# Substitutions in an antibody against a Photobacterium EF-hand protein

The surface this antibody Fv covers takes in the target's N-terminus, a central helix mixing greasy and charged side chains, and a largely hydrophobic C-terminal helix. The target is an EF-hand domain-containing protein from Photobacterium, and the sequence may be just one domain of it. All structures and binding effects here are a model's plausible guesses, not measurements.

Target: MAIYHDKFIEAKVVQQGKVSSGDIMGAFPLDLKRANEILKFYSVKNTGSIEYSDIEHLYKQTDSFRPLYHNCDPDEVIKAIGLLFK

Starting design: VH: EVQLVESGGDLVKPGGSLKLSCAASGFTFSNSFMSWVRQTPDKRLEWVATIFFGDEFIYYPDTVKGRFTISRDNAKNTLYLQMSSLKSEDTAMYYCTRIGFGGDEVTDAMDYWGQGTSVTVSS VL: NIMMTQSPSSLAVSAGEKVTMNCKSSQSYDPLVLPLIDLAWYQQKPGQSPKLLIYWISKRYSGVPDRFTGSGSGTDFTLTISSVQTEDLAVYYCHQEDVNGIWTFGGGTKLEIK

Modelled complex:
């Protein structure tokens, strides 16, 4: 499981307070099943930091959110992922 | 103190099976990534398997996929590697490793290695 | 899959000398991507298991002396030992996770002390 998935999730959560399978599929060449696995993996890996909303069908930042990867600028991470996968 | 102690290595014939065990202590085992890495006689290192939770997040290279199964028992703090259809190229020292993802430092690397258990596959 | 090629395969130096060894990735990286690359270095002393030295290209693992430094540019990643000590006799391996989650080790560089 690649660490740049986790860095992307954290960048999105920091920027917009939420992250969806659509965000994952827009950034990485993978299908919905894989995108959901990546999100679930992160949510278990950093327990309590994000939680799934059955209403919005996405993960939302909680008051307990603590990034796993410090000193990562969200804009730089997203730009770098665009370079790596396009 | 982190400890990883492998066991179960043996001499087996091609086509045979073995199950390796790794007893873990000194850290929260249930919250950690665990992996097996082998060192062949020419001293090359090869990743063999990774497991994070029970049977949900498990990964293998093509060289062992379908032949090897990694598993864990969190109640016993024990990691396993079930090997089947063994080949001569599976001869190696097998290390139990922890992927650094909890405790004091997040490394995403094998931050602790056991002493290894030796597997020899020979006619 | 990414291939990792280490050079030199072996070298011998006197204690106190500076040593640089290289790990070359078959995949080239834009400089802006380097902060995302999961590359590590391991030390294996004779008769011992490998130990983590460097992770995320340049971060020193806890307890590793500051004479060990890691860096990377393009396809080339280096481990430098600024002043080699006799206890640094070991084989050094680099390690990278590729975009498919496959973990690949280099073939190793054996360091000997004259």
């Amino acid at each position: 499981m690649a660490i740049y998935h986790d860095k992307f999730i954290e960048a999105k959560v920091v920027q917009q307070g939420k992250v969806s399978s659509g965000d994952i599929m827009g950034a990485f060449p993978l299908d919905l099943k894989r995108a959901n696995e990546i999100l679930k993996f992160y949510s278990v890996k950093n327990t309590g930091s994000i939680e799934y909303s059955d209403i919005e069908h996405l993960y939302k930042q909680t008051d307990s959110f603590r990034p796993l990867y410090h000193n990562c600028d969200p804009d730089e991470v997203i730009k770098a992922i665009g370079l790596l996968f396009k | 103190e982190v400890q990883l102690v492998e066991s179960g290595g043996d001499l087996v014939k091609p086509g045979g099976s073995l199950k390796l065990s790794c007893a873990a202590s000194g850290f929260t085992f249930s919250n950690s990534f665990m992996s097996w890495v082998r060192q062949t006689p020419d001293k090359r290192l090869e990743w063999v398997a990774t497991i994070f939770f029970g049977d949900e997040f498990i990964y293998y290279p093509d060289t062992v996929k379908g032949r090897f199964t990694i598993s864990r028992d969190n109640a016993k703090n024990t990691l396993y590697l079930q090997m089947s259809s063994l080949k001569s190229e599976d001869t190696a020292m097998y290390y139990c490793t922890r992927i650094g993802f909890g405790g004091d430092e997040v490394t995403d690397a094998m931050d602790y290695w056991g002493q290894g258990t030796s597997v020899t596959v020979s006619s | 899959n990414i291939m990792m090629t280490q050079s030199p395969s072996s070298l011998a130096v006197s204690a106190g000398e500076k040593v640089t060894m290289n790990c070359k990735s078959s995949q080239s990286y834009d400089p802006l991507v380097l902060p995302l690359i999961d590359l590590a270095w391991y030390q294996q002393k004779p008769g011992q298991s490998p130990k983590l030295l460097i992770y995320w290209i340049s971060k020193r693992y806890s307890g590793v002396p500051d004479r060990f430094t890691g860096s990377g540019s393009g396809t080339d990643f280096t481990l430098t030992i600024s002043s080699v000590q006799t206890e640094d006799l070991a084989v050094y391996y680099c390690h990278q996770e590729d975009v498919n989650g496959i973990w690949t080790f280099g073939g190793g560089t054996k360091l000997e002390i004259k």

Numbering runs sequentially along each chain, without a standard antibody scheme. Binder residues are marked VH or VL, and unmarked residues belong to the target. Each step is compared with the working design, the best so far.

## Step 1: VH F52Y

VH F52, in CDR-H2, rests against F41 of the central helix. Under VH F52Y, predicted affinity goes up. Tyrosine keeps that contact, while nearby VH F57 gains M1 and E37. The hydroxyl has no evident partner, so the benefit may come from a subtle resettling of the loop. The substitution is kept.

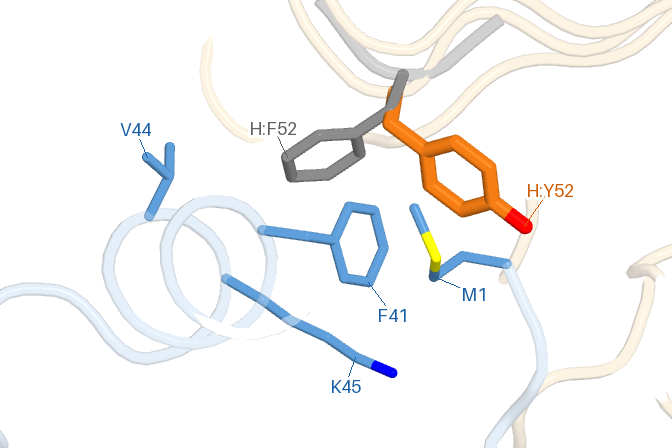
VH F52Y near M1, F41, V44 and K45, with the old side chain gray, the new one orange and target residues blue. In every panel, a dashed line is a polar contact in that particular model; only those that persist from model to model count as bonds in the text.

## Step 2: VH F33I and VH D108F

VH F33, in CDR-H1, touches K45. VH D108, in CDR-H3, touches I3, hydrogen-bonds to Y69 and forms a salt bridge with K45. With both replaced, the modelled association seems to deteriorate sharply. No reliable pose emerges. Losing a ring and a polar anchor around K45 may be too much, but neither substitution can be singled out. Both are dropped.

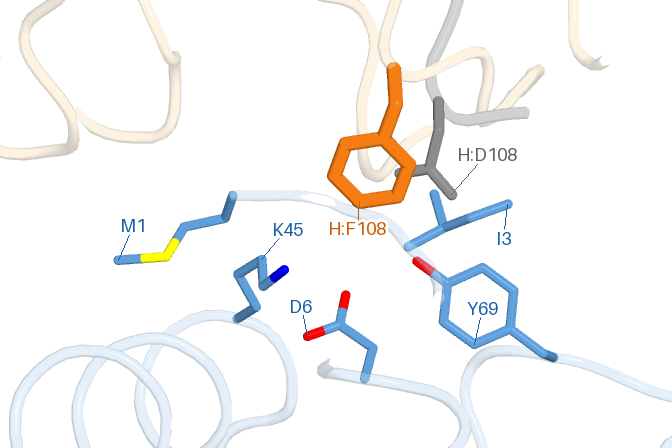
VH D108F with I3, D6, K45 and Y69.

## Step 3: VL L36I

VL L36, in CDR-L1, nestles among Y4, A80 and I81. In a word, the prediction for VL L36I is worse, and by a wide margin. The model cannot place the binder with confidence. Isoleucine branches closer to the backbone, which may suit this loop poorly. Leucine stays.

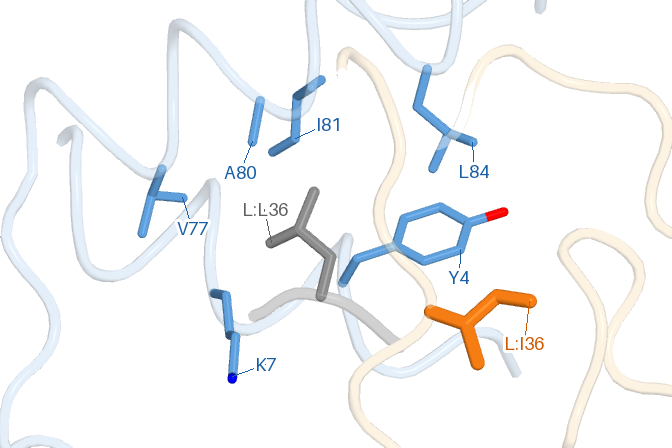
VL L36I, overlaid on the earlier pose, with Y4, A80 and I81.

## Step 4: VH D108H

VH D108 links I3, K45 and Y69. Computed binding by the VH D108H variant resembles that of the working design. Histidine loses the salt bridge but keeps the I3 contact and the Y69 hydrogen bond, suggesting that the charge is dispensable. Aspartate is retained.

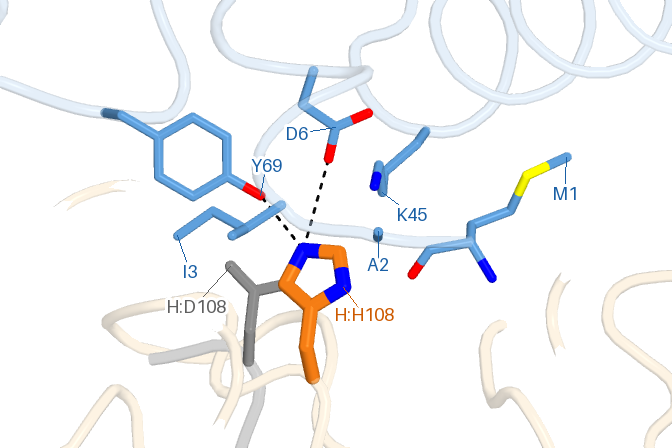
VH D108H with I3, K45 and Y69.

## Step 5: VH Y52F and VL L32E

VH Y52 meets F41, and VL L32 touches L83. From what the model says, this pair likely diminishes binding greatly. The pose becomes uncertain. One substitution undoes the gain of step 1 and the other puts a charge beside a hydrophobic residue, so both may contribute. Neither is kept.

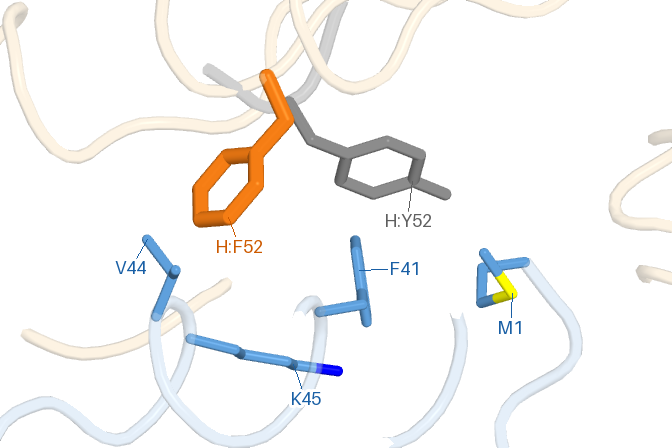
VH Y52F, overlaid on the earlier pose, with M1, F41 and V44.

## Step 6: VH Y52N and VL W56F

VH Y52 sits against F41, while VL W56, in CDR-L2, covers I3 and Y69. Under these substitutions, predicted affinity falls steeply. The binder shifts, and VL F56 keeps both partners, but VH N52 makes no lasting contact. Losing the ring beside F41 is a plausible cause, though it is not isolated. The pair is discarded.

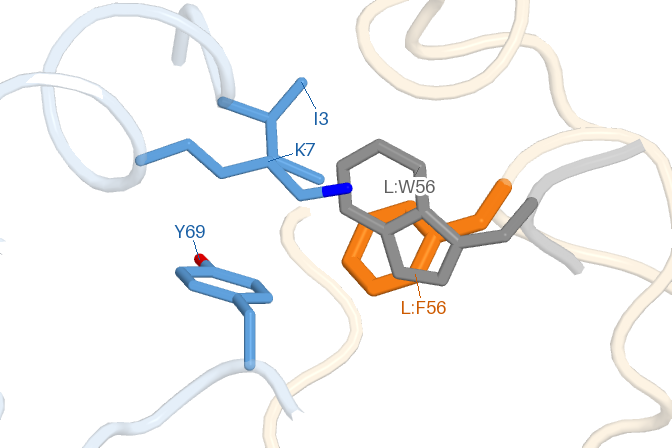
VL W56F with I3, K7 and Y69.

## Step 7: VL P35F and VL V99H

VL P35 makes only a backbone hydrogen bond to K7. VL V99, in CDR-L3, touches Y4 and F85 and hydrogen-bonds to Y4 through the backbone. With this pair, the modelled association seems to improve. Those contacts survive, VL F35 adds V77 and A80, and VL I37 reaches L84. Fuller coverage of the C-terminal helix may explain the gain, although histidine could also contribute. Both join the working design.

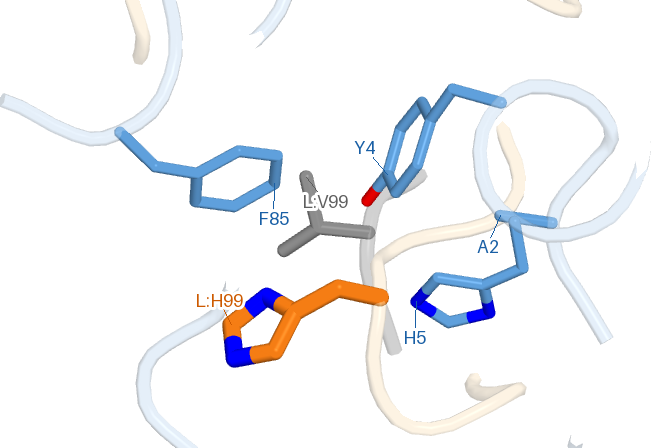
VL V99H with A2, Y4, H5 and F85.

## Step 8: VH Y59W and VL L36I

VH Y59 touches M1 and hydrogen-bonds to E37, and VL L36 contacts Y4, A80 and I81. The one-word forecast is worse. Tryptophan reaches M1 and F41 but loses the hydrogen bond. Isoleucine keeps leucine's partners this time, so any cost it carries is probably one of shape. The blame cannot be divided, and both are dropped.

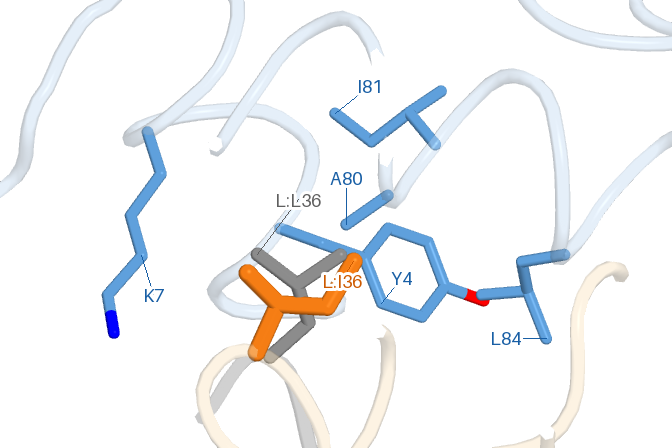
VL L36I with Y4, A80, I81 and L84.

## Step 9: VL L32M

VL L32 leans on L83. Predicted binding by the VL L32M variant is on a par with the working design. Methionine holds L83 and also reaches K79, suggesting that either hydrophobic side chain serves here. Leucine remains.

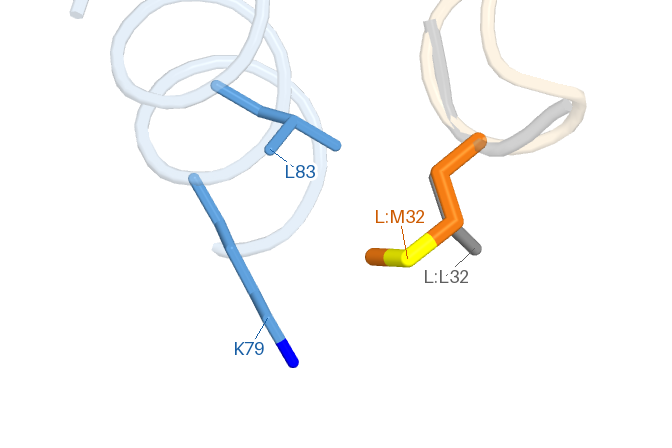
VL L32M with K79 and L83.

## Step 10: VL F35D

VL F35 lies against V77 and A80, with a backbone hydrogen bond to K7. According to the model, VL F35D likely weakens binding. The hydrogen bond persists, but both hydrophobic contacts vanish. A short, charged side chain presumably cannot cover this patch, so phenylalanine stays.

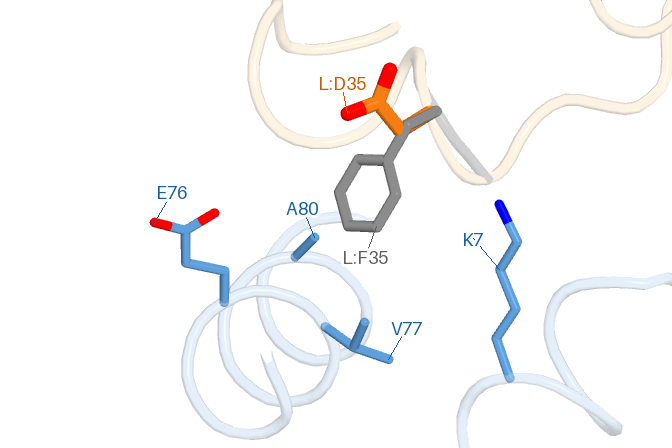
VL F35D with K7, E76, V77 and A80.

## Step 11: VH F57Y and VL D38I

VH F57 touches E37, K40 and F41, and VL D38 touches I3. Under this pair, computed affinity goes down. Both positions keep their partners, and isoleucine adds A2. However, VH Y59 loses M1 and E37, while VH D108 leaves I3 and approaches the like-charged D6. These indirect changes may be the cost. Neither substitution is adopted.

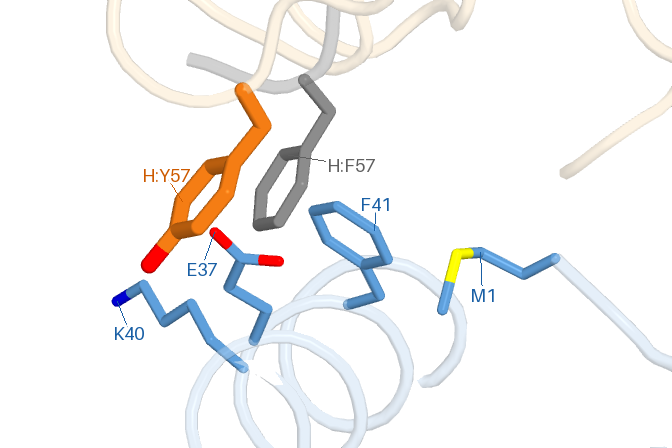
VH F57Y with M1, E37, K40 and F41.

## Step 12: VH E56S

VH E56, in CDR-H2, forms a salt bridge with K40. With VH E56S, the predicted association seems to strengthen. The pose shifts: serine hydrogen-bonds to E37, VH Y52 hydrogen-bonds to the backbone of A2, and VH F33 trades K45 for A2. A small, neutral side chain can probably approach E37 where glutamate would be repelled. Serine is carried forward.

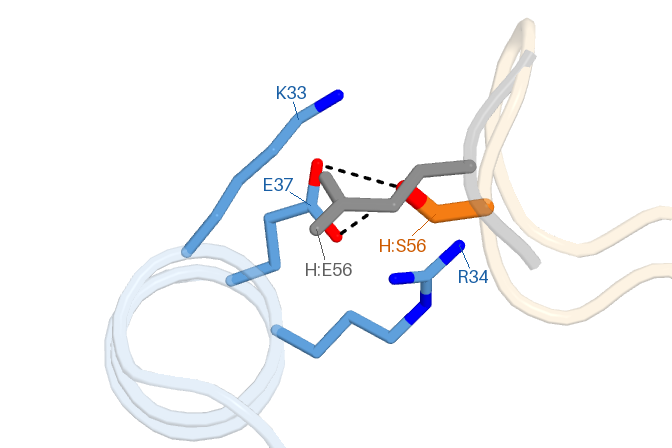
VH E56S with K33, R34 and E37, the earlier binder overlaid on the new pose.

## Step 13: VH F33Y and VH F53M

VH F33 now contacts A2 and F41, and VH F53 contacts E37 and F41. Summed up in a word, the prediction is better. Tyrosine keeps both partners, methionine exchanges E37 for V44, and VH S56 gains a backbone hydrogen bond to R34. Flexible methionine may fit the hydrophobic helix face more closely, though the credit belongs to the pair. Both are kept.

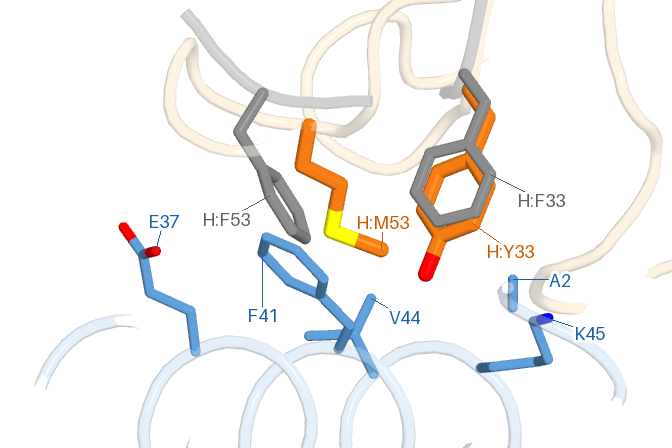
VH F33Y and VH F53M with A2, E37, F41 and V44.

## Step 14: VH G102S

VH G102, in CDR-H3, has no consistent partner on the target. Modelled binding by the VH G102S variant matches that of the working design. Serine finds no partner either, which probably explains the indifference. Glycine stays.

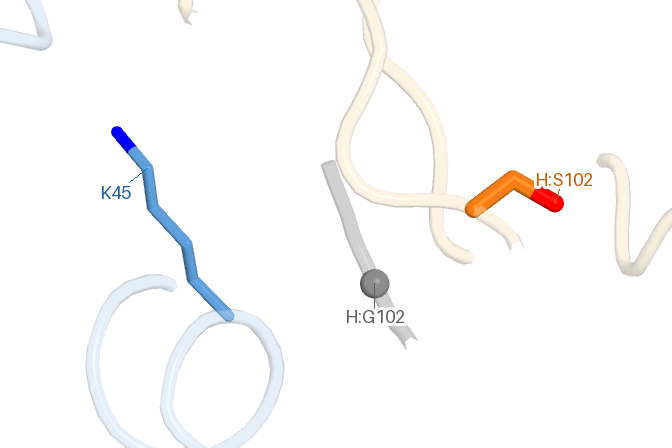
VH G102S near K45.

## Step 15: VL V33A

VL V33 touches A80, L83 and L84. The model suggests that VL V33A likely has little effect on binding. Alanine keeps only L84, while VL L36 picks up Y4. Neighboring residues may cover the helix well enough to absorb the loss. Valine is retained.

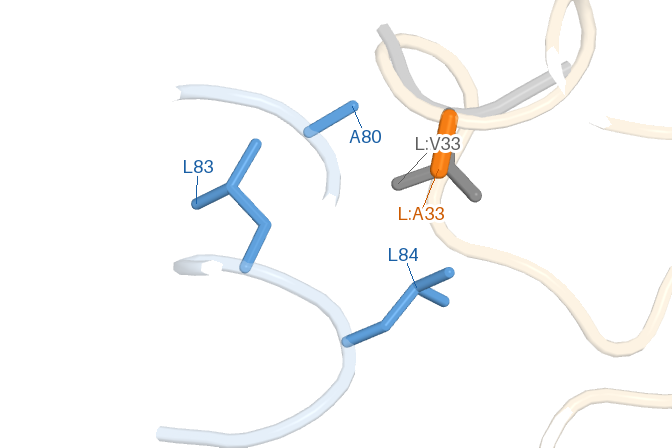
VL V33A with A80, L83 and L84.

## Step 16: VL H99L

VL H99 sits among Y4, L84 and F85. Under VL H99L, expected affinity drops. Leucine touches the same residues, so the contacts do not explain the result. A flat ring may simply fit better beside the target's aromatics. Histidine stays.

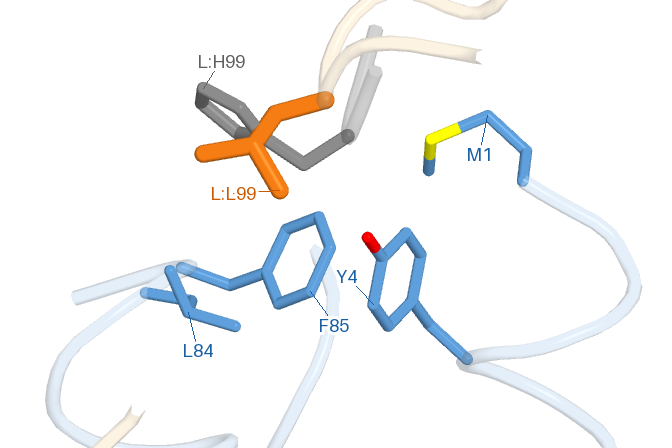
VL H99L with Y4, L84 and F85.

## Step 17: VL Y29Q

VL Y29, in CDR-L1, touches L84. With VL Y29Q, the computed association seems to hold. Glutamine loses that contact, which appears to be peripheral. The working design is unchanged.

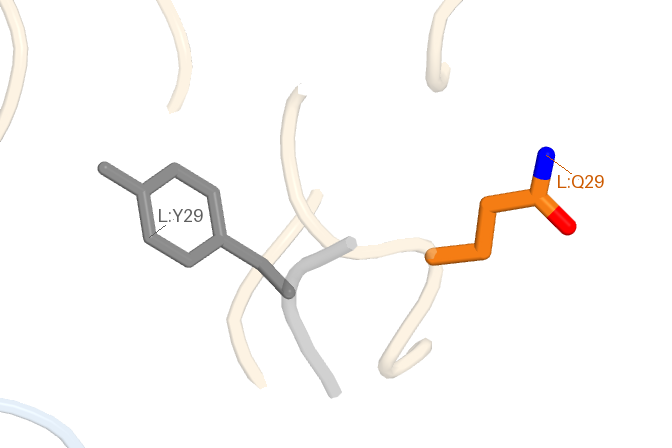
VL Y29Q, the earlier binder overlaid on the new pose, with no target residue close enough to draw.

## The resulting design

The best design is that of step 13, carrying VH F33Y, F52Y, F53M and E56S with VL P35F and V99H. It is predicted to bind far better than the starting design, and its interface is modelled with confidence.

Final design: VH: EVQLVESGGDLVKPGGSLKLSCAASGFTFSNSYMSWVRQTPDKRLEWVATIYMGDSFIYYPDTVKGRFTISRDNAKNTLYLQMSSLKSEDTAMYYCTRIGFGGDEVTDAMDYWGQGTSVTVSS VL: NIMMTQSPSSLAVSAGEKVTMNCKSSQSYDPLVLFLIDLAWYQQKPGQSPKLLIYWISKRYSGVPDRFTGSGSGTDFTLTISSVQTEDLAVYYCHQEDHNGIWTFGGGTKLEIK

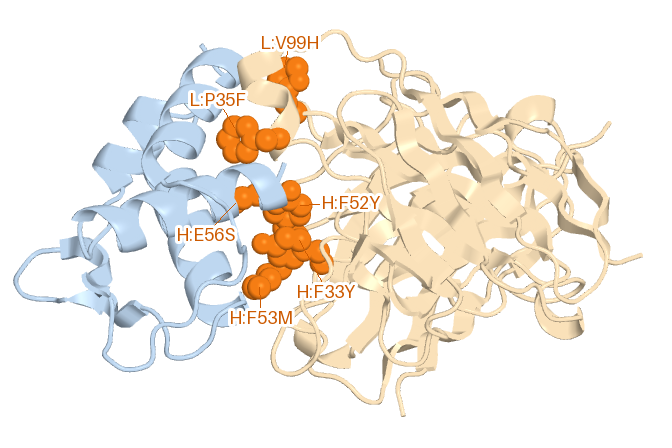
The final complex, with the target pale blue, the binder pale orange and side chains that differ from the start as orange spheres.

## What this target wants

On the central helix, the predictions favor surrounding F41 with aromatic and hydrophobic side chains: VH Y33, Y52, M53 and F57. Beside E37, they favor a small hydrogen-bonding residue at VH 56, even at the price of a salt bridge.

Around the C-terminal helix, they favor phenylalanine at VL 35 against V77 and A80, leucine at VL 36 against I81, and histidine at VL 99 among Y4, L84 and F85. Near I3 and Y69, either aspartate or histidine at VH 108 supplies a hydrogen bond. VL 29, VL 33 and VH 102 tolerate the substitutions tried, and VL 32 accepts methionine.

The predictions argue against aspartate at VL 35, isoleucine at VL 36 and leucine at VL 99. On the weaker evidence of paired substitutions, they also discourage removing the rings at VH 33 and VH 52 or placing a charge at VL 32.